# Fitting a nanobody to a helical Campylobacter protein

How do you grip a surface where oily and polar side chains sit side by side? On the helices of this DUF2018 domain protein from Campylobacter, phenylalanines and methionines lie among amides, acids and lysines. A binder has to cover the greasy groups without leaving their polar neighbors buried and unpaired.

The target sequence: MQISNQLNSVLQEYVQKTSLGDTSFSDMLEENLSKFDELEDKMKSITEQAKKDSDMFKVFDFMQIMNQLIYGNVSDKERSKLLAKAKEISQSV

The starting binder, a 115-residue nanobody: QLQLVESGGGLVQAGGSMRLSCAASRNIDKYSVGWHRQAPGKQRELVAKIYSGGTNYADSVKGRFTISRDNTKNTVYLQMNSLKVEDTAVYYCAAQNYLEDEDYWGQGTQVTVSS

Modelled complex:
């Protein structure tokens, strides 16, 4: 599986896990933190697959953006900008 | 605006060590900071990056170069050990804020490794 497809899959999974219209923010955070362990394992596996320096640095950038999305205290506007950047990176690998 | 100033470059013998500094004009904790280099006649390449506690390196420098950050001085360092002639280049620091799609570059510092 191409790294680009795997990064996109991580991004789609994050979006799926955070798209709960009626769930309170605190409930969503606790539930999503337990689910993010699986996502972190997937991201670690993807990192190990990057062989070229250019791919490795892009995967690094993607992982740091995801870390901000999962654990950072970002506003809705900031979240939208980070998601767009993560998508851009996933398509460039 | 963010100003970045590199320092610490110069002439060093192969096998030697050198530390570069990238001083920022304000807090850069939320920035991704990278060291790039450009040798004569070659494309600029990223050699090390630091962001949010994570670091990463190009294969050619892994194990020899260490990027670090001193938050109290708004400064990012590149410690270069076991230097080789092929490390000769102008080294630039760059800072990137993904939230604002901002990209800032220093003026560069020359590193020359003699055999």

Each trial makes a mutation in the running best and is compared with it. All structures and outcomes are computed predictions, not measurements. Numbering is sequential along each chain and follows no antibody scheme.

## 1. S52F

Applied to this binder, S52F is predicted to be neutral for binding. In CDR2, serine only grazes target Q64, while phenylalanine rests against target Q64 and Q68. An oily ring may have little to gain from polar amides. The starting design remains the running best.

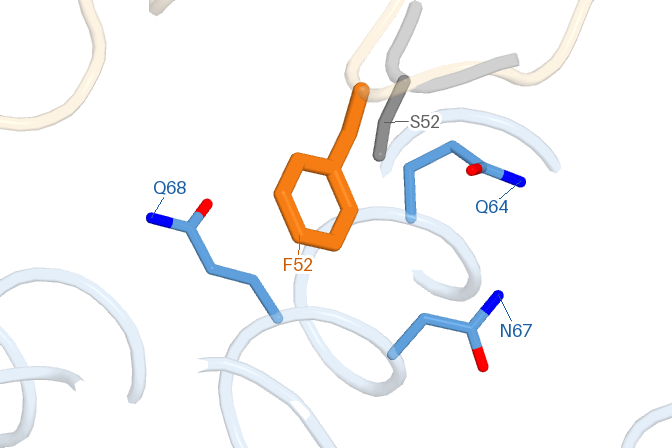
S52F, with the old side chain in gray, the new one in orange, and target Q64, N67 and Q68 in blue. In every panel, a dashed line is a polar contact in that particular model; the text goes by what most predictions agree on, which may be fewer bonds.

## 2. Y57I

When it comes to Y57I, predicted binding gets worse. Either side chain at this CDR2 position only brushes target M56 and F57, but binder E100 loses its salt bridge to target K81. The effect may be indirect, and tyrosine stays.

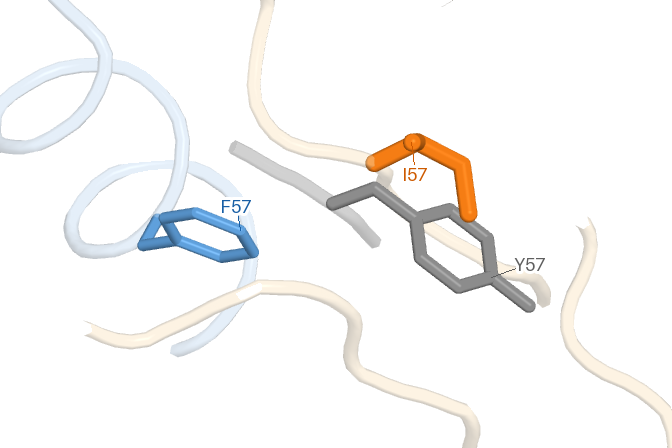
Y57I beside target F57.

## 3. A58V

Under A58V, modelled binding is far worse. This CDR2 alanine sits against target F57, and with valine the binder cannot be placed reliably. A branched side chain may not fit where a methyl group does, so alanine stays.

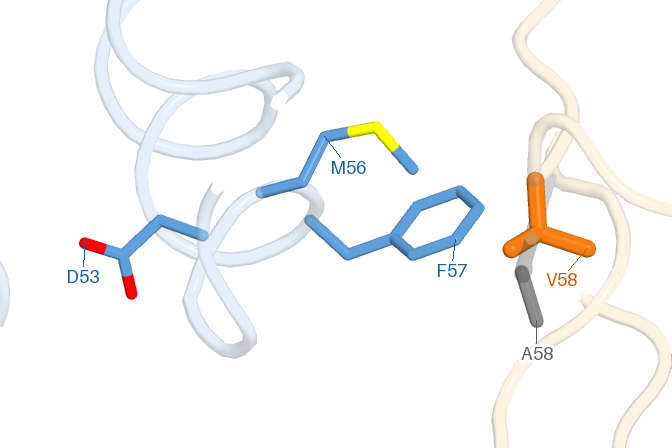
A58V with target D53, M56 and F57.

## 4. Q96K

The model suggests that Q96K leaves affinity higher than before. In CDR3, glutamine has only a glancing contact with target K85, whereas the lysine residue hydrogen-bonds through its backbone to target Q64. Binder S32 also gains a hydrogen bond to that glutamine, and binder Y51 settles against target M63 and N67.

In exchange, binder N56 loses its packing with target F57, and binder E100 its salt bridge to target K81. The benefit seems to come from a resettled interface, since the new charge forms no salt bridge of its own. Q96K is carried forward.

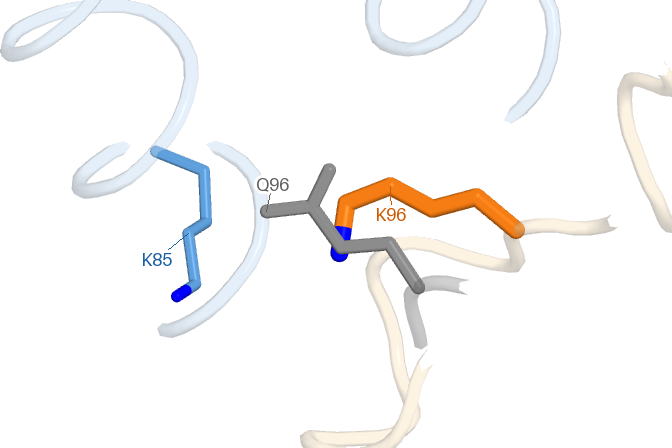
Q96K near target K85.

## 5. A58Y

Here's the deal with A58Y: it is expected to bind far worse. Alanine now lies just within reach of target D53, M56 and F57, and tyrosine yields no convincing complex. As with valine, crowding is a plausible cause. The running best is unchanged.

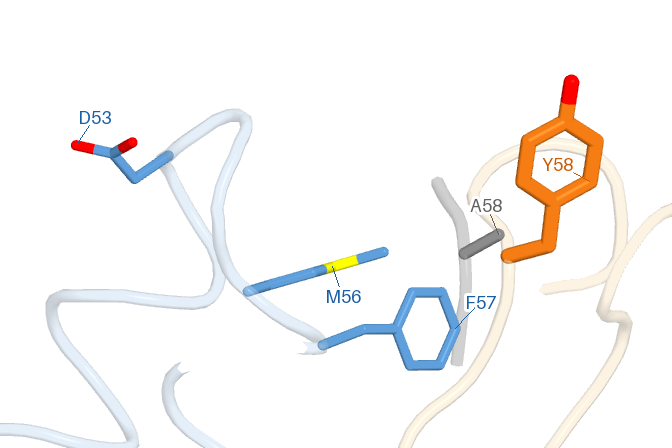
A58Y with target D53, M56 and F57.

## 6. G54M

In this binder, G54M is predicted to benefit binding. The CDR2 glycine hardly reaches target F60, while methionine lies against both F60 and M63. Its flexible, nonpolar chain appears well suited to that oily patch.

Binder Y51 gives up packing with target M63 and gains a hydrogen bond to target N67, as binder S52 loses its own. Binder Y98 adds a backbone hydrogen bond to target Q68. G54M joins Q96K in the running best.

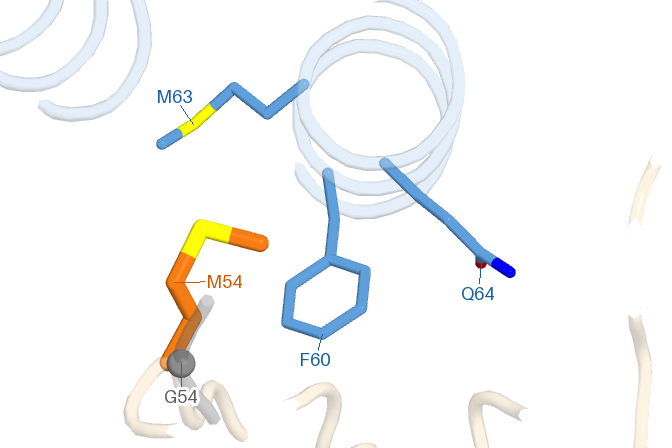
G54M with target F60, M63 and Q64.

## 7. Y51H

With Y51H, computed binding gets much worse. This CDR2 tyrosine spans target F60, Q64 and N67, hydrogen-bonding to the last. Histidine leaves the binding position uncertain, perhaps because its smaller ring cannot cover the same stretch. Tyrosine is kept.

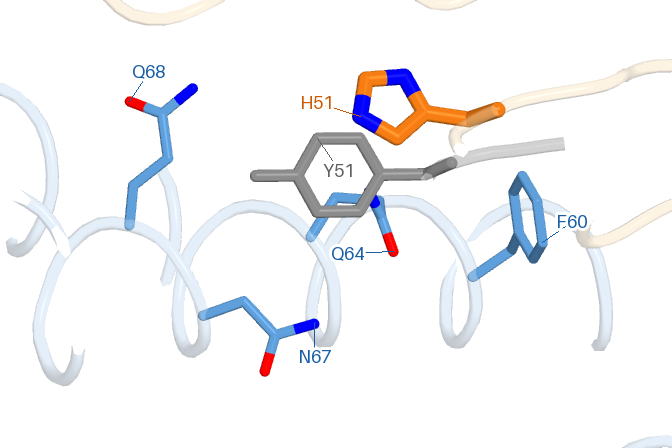
Y51H with target F60, Q64, N67 and Q68.

## 8. N56V

Under N56V, predicted binding is essentially unaffected. In CDR2, asparagine leans on target M56. Valine adds target F57 and F60, and binder A58 also closes in on target F57. The extra contact brings no clear advantage, so the mutation is not kept.

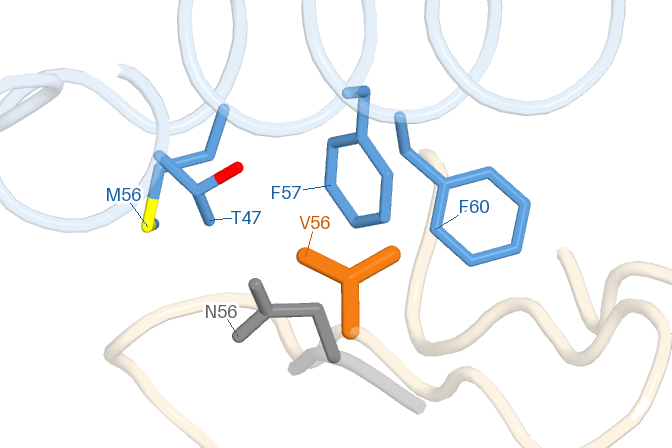
N56V with target T47, M56, F57 and F60.

## 9. K49Y

The model suggests that K49Y leaves affinity far lower. This CDR2 lysine lies along target F57 and F60 and forms a salt bridge with target D61. Tyrosine gives no dependable complex, plausibly because a rigid, neutral ring cannot replace a flexible chain with a charged tip. Lysine stays.

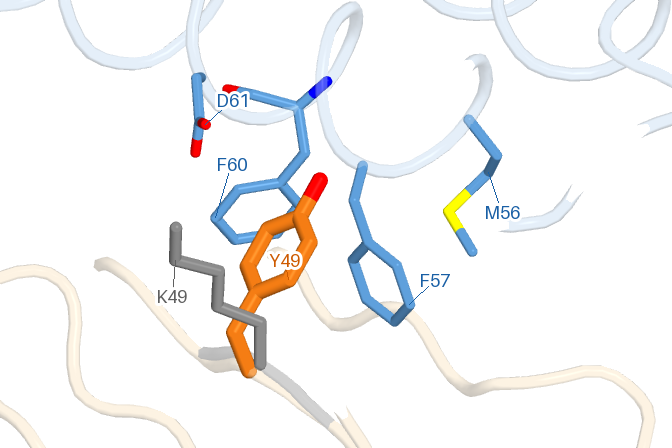
K49Y laid onto the earlier design's pose, with target M56, F57, F60 and D61.

## 10. S52F

As for S52F, now tried on the Q96K/G54M background, it is expected to bind about the same. Serine has no consistent target contact here, and phenylalanine merely skims target N67. The position looks peripheral, and serine remains.

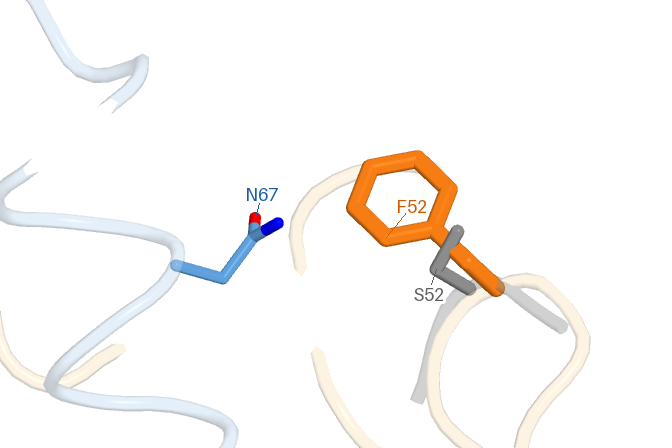
S52F near target N67.

## 11. M54S

Applied to the running best, M54S is predicted to be strongly detrimental. Serine keeps contact with target F60 but not M63. Binder Y98 loses its backbone hydrogen bond to target Q68, although binder N56 regains target F57. This supports the idea that nonpolar reach matters here, and methionine stays.

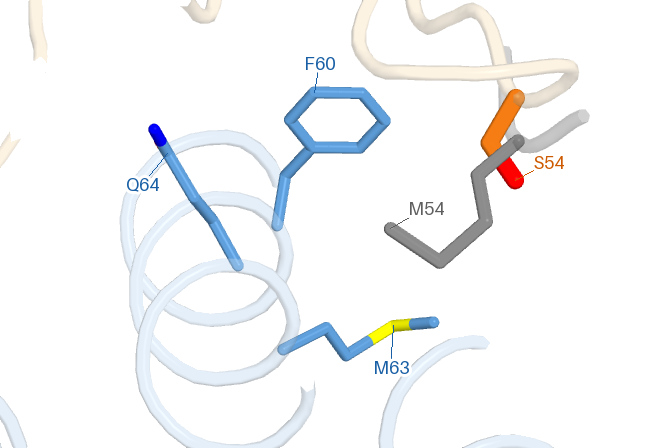
M54S with target F60, M63 and Q64.

## 12. Y51Q

When it comes to Y51Q, modelled binding gets far worse. Glutamine still meets target F60 and Q64 but loses tyrosine's hold on target N67. Other losses include binder S32's hydrogen bond to target Q64 and binder M54's contact with target M63. A flexible amide seems a poor substitute for the ring, and it is dropped.

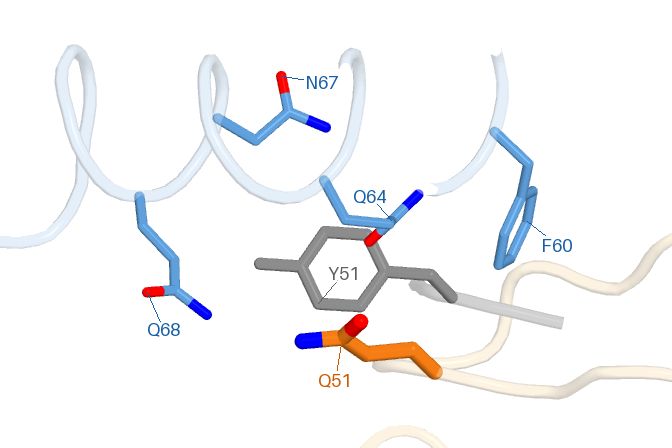
Y51Q with target F60, Q64, N67 and Q68.

## 13. Y51L

Under Y51L, predicted binding is much worse, and no trustworthy arrangement emerges. Leucine is oily but shorter than tyrosine, and its side chain cannot hydrogen-bond to target N67. Together with histidine and glutamine, it suggests a need for both a broad ring and a far-reaching polar tip. Tyrosine stays.

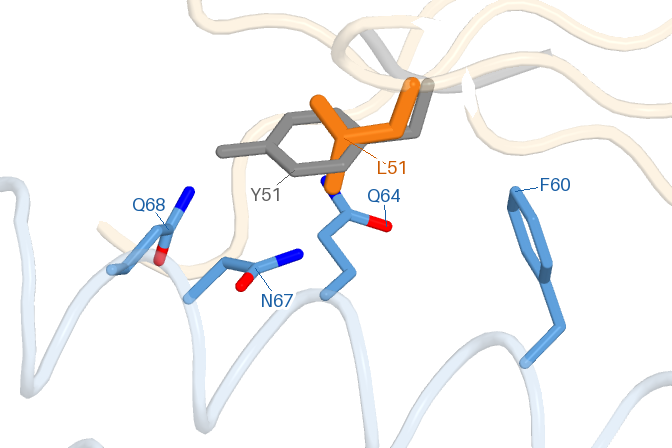
Y51L with target F60, Q64, N67 and Q68.

## 14. S32Y

The model suggests that S32Y leaves affinity much lower. In CDR1, serine hydrogen-bonds to target Q64, while tyrosine presses against that residue and bonds to the backbone of target I65. Meanwhile, binder Y51 loses target N67 and binder M54 loses target M63. The added bulk may shift CDR2 away from these partners, so serine is retained.

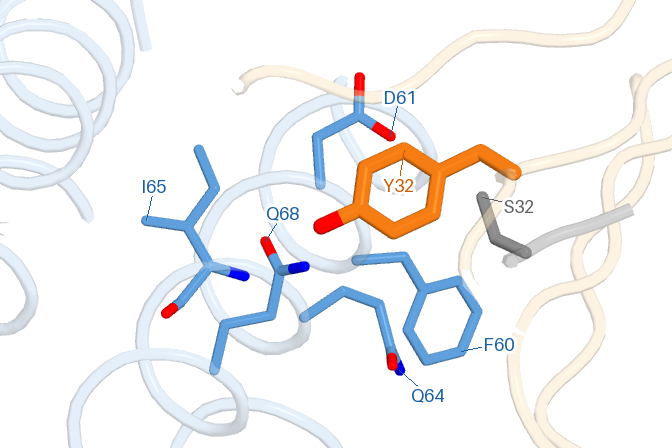
S32Y with target F60, D61, Q64, I65 and Q68.

## 15. T55F

Here's how T55F fares: it is predicted to bind about the same. Threonine and phenylalanine alike make only marginal contact with target F60, so the larger CDR2 side chain apparently finds nothing more to cover. The running best stands.

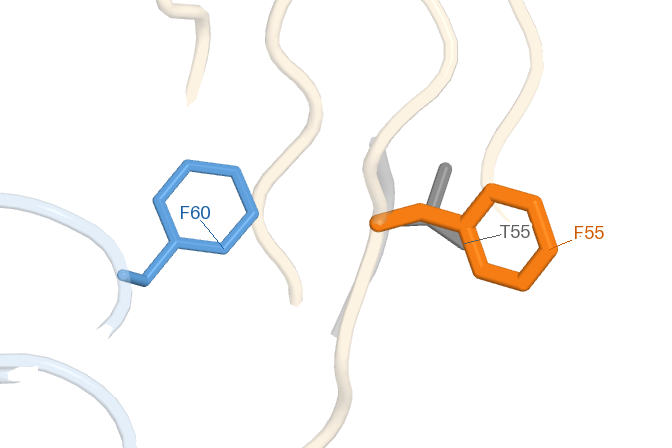
T55F near target F60.

## 16. Y98V

In this binder, Y98V is predicted to be very harmful to binding. The CDR3 tyrosine nestles among target D61, Q64, I65 and K85, hydrogen-bonding to D61 and, through its backbone, to target Q68. Valine contacts target Q64, I65 and L82 and makes a backbone hydrogen bond to target K85, but forfeits tyrosine's bonds.

Binder D59, K96 and N97 also lose hydrogen bonds, suggesting that tyrosine steadies a wider network. It stays.

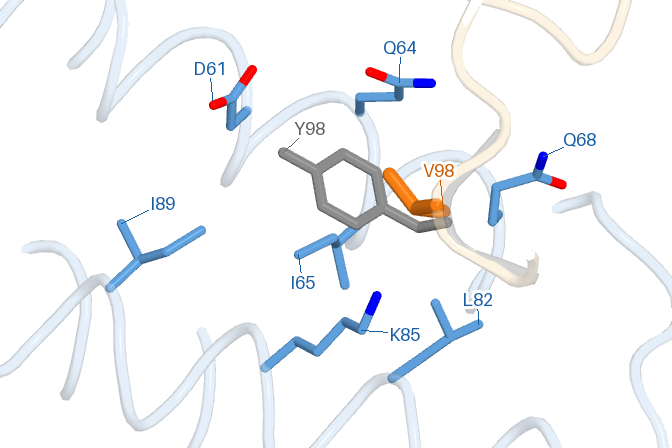
Y98V with target D61, Q64, I65, Q68, L82 and K85.

## 17. Y57R

With Y57R, computed binding gets worse. Both side chains graze target M56 and F57, a faint contact with target D53 disappears, and binder N56 gains packing against target F57. These contacts do not explain the decline. The mutation is left out.

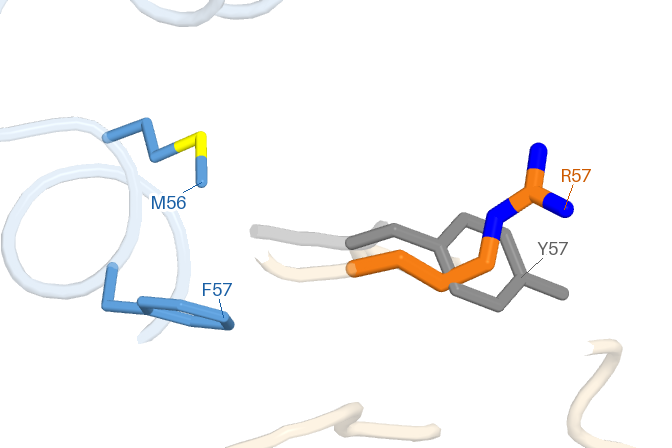
Y57R with target M56 and F57.

## What this target wants

The best design overall is G54M/Q96K, predicted to bind far better than the start, with a confidently modelled interface.

Its sequence: QLQLVESGGGLVQAGGSMRLSCAASRNIDKYSVGWHRQAPGKQRELVAKIYSGMTNYADSVKGRFTISRDNTKNTVYLQMNSLKVEDTAVYYCAAKNYLEDEDYWGQGTQVTVSS

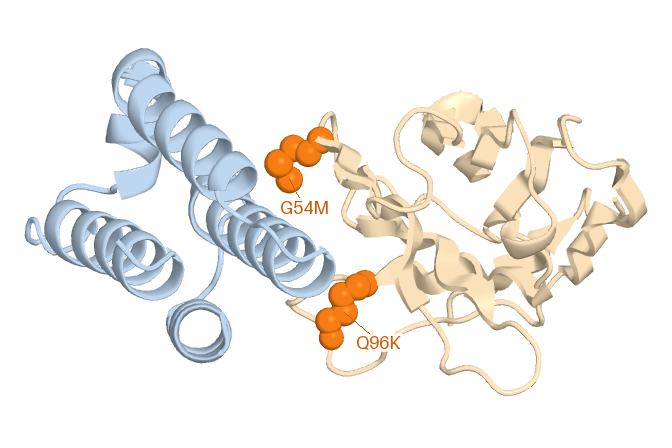
The final complex, with the target in pale blue, the binder in pale orange and the G54M/Q96K side chains as orange spheres.

The predictions favor a CDR2 that serves oily and polar groups together. Binder K49 covers target F57 and F60 while pairing with target D61. Binder Y51 lays its ring on target F60 and Q64 and hydrogen-bonds to target N67. A long nonpolar side chain at binder position 54 reaches target F60 and M63, and the binder's framework L46 helps cover target F57.

Across the polar stretch, the favored design hydrogen-bonds to target Q64 through a small S32 and the backbone of K96, and to target Q68 through N97 and the backbone of Y98. That tyrosine also engages target D61. Further along, binder L99 rests against target V74, E78 and L82, and binder D101 pairs with target K81, though neither binder position is tested.

The predictions argue against adding bulk at binder positions 32 and 58, shrinking M54, or replacing K49, Y51 or Y98. They also favor keeping binder Y57 despite its light contact. Greasier side chains at binder positions 52, 55 and 56 bring no predicted gain, so added contact alone is a poor guide to a better design.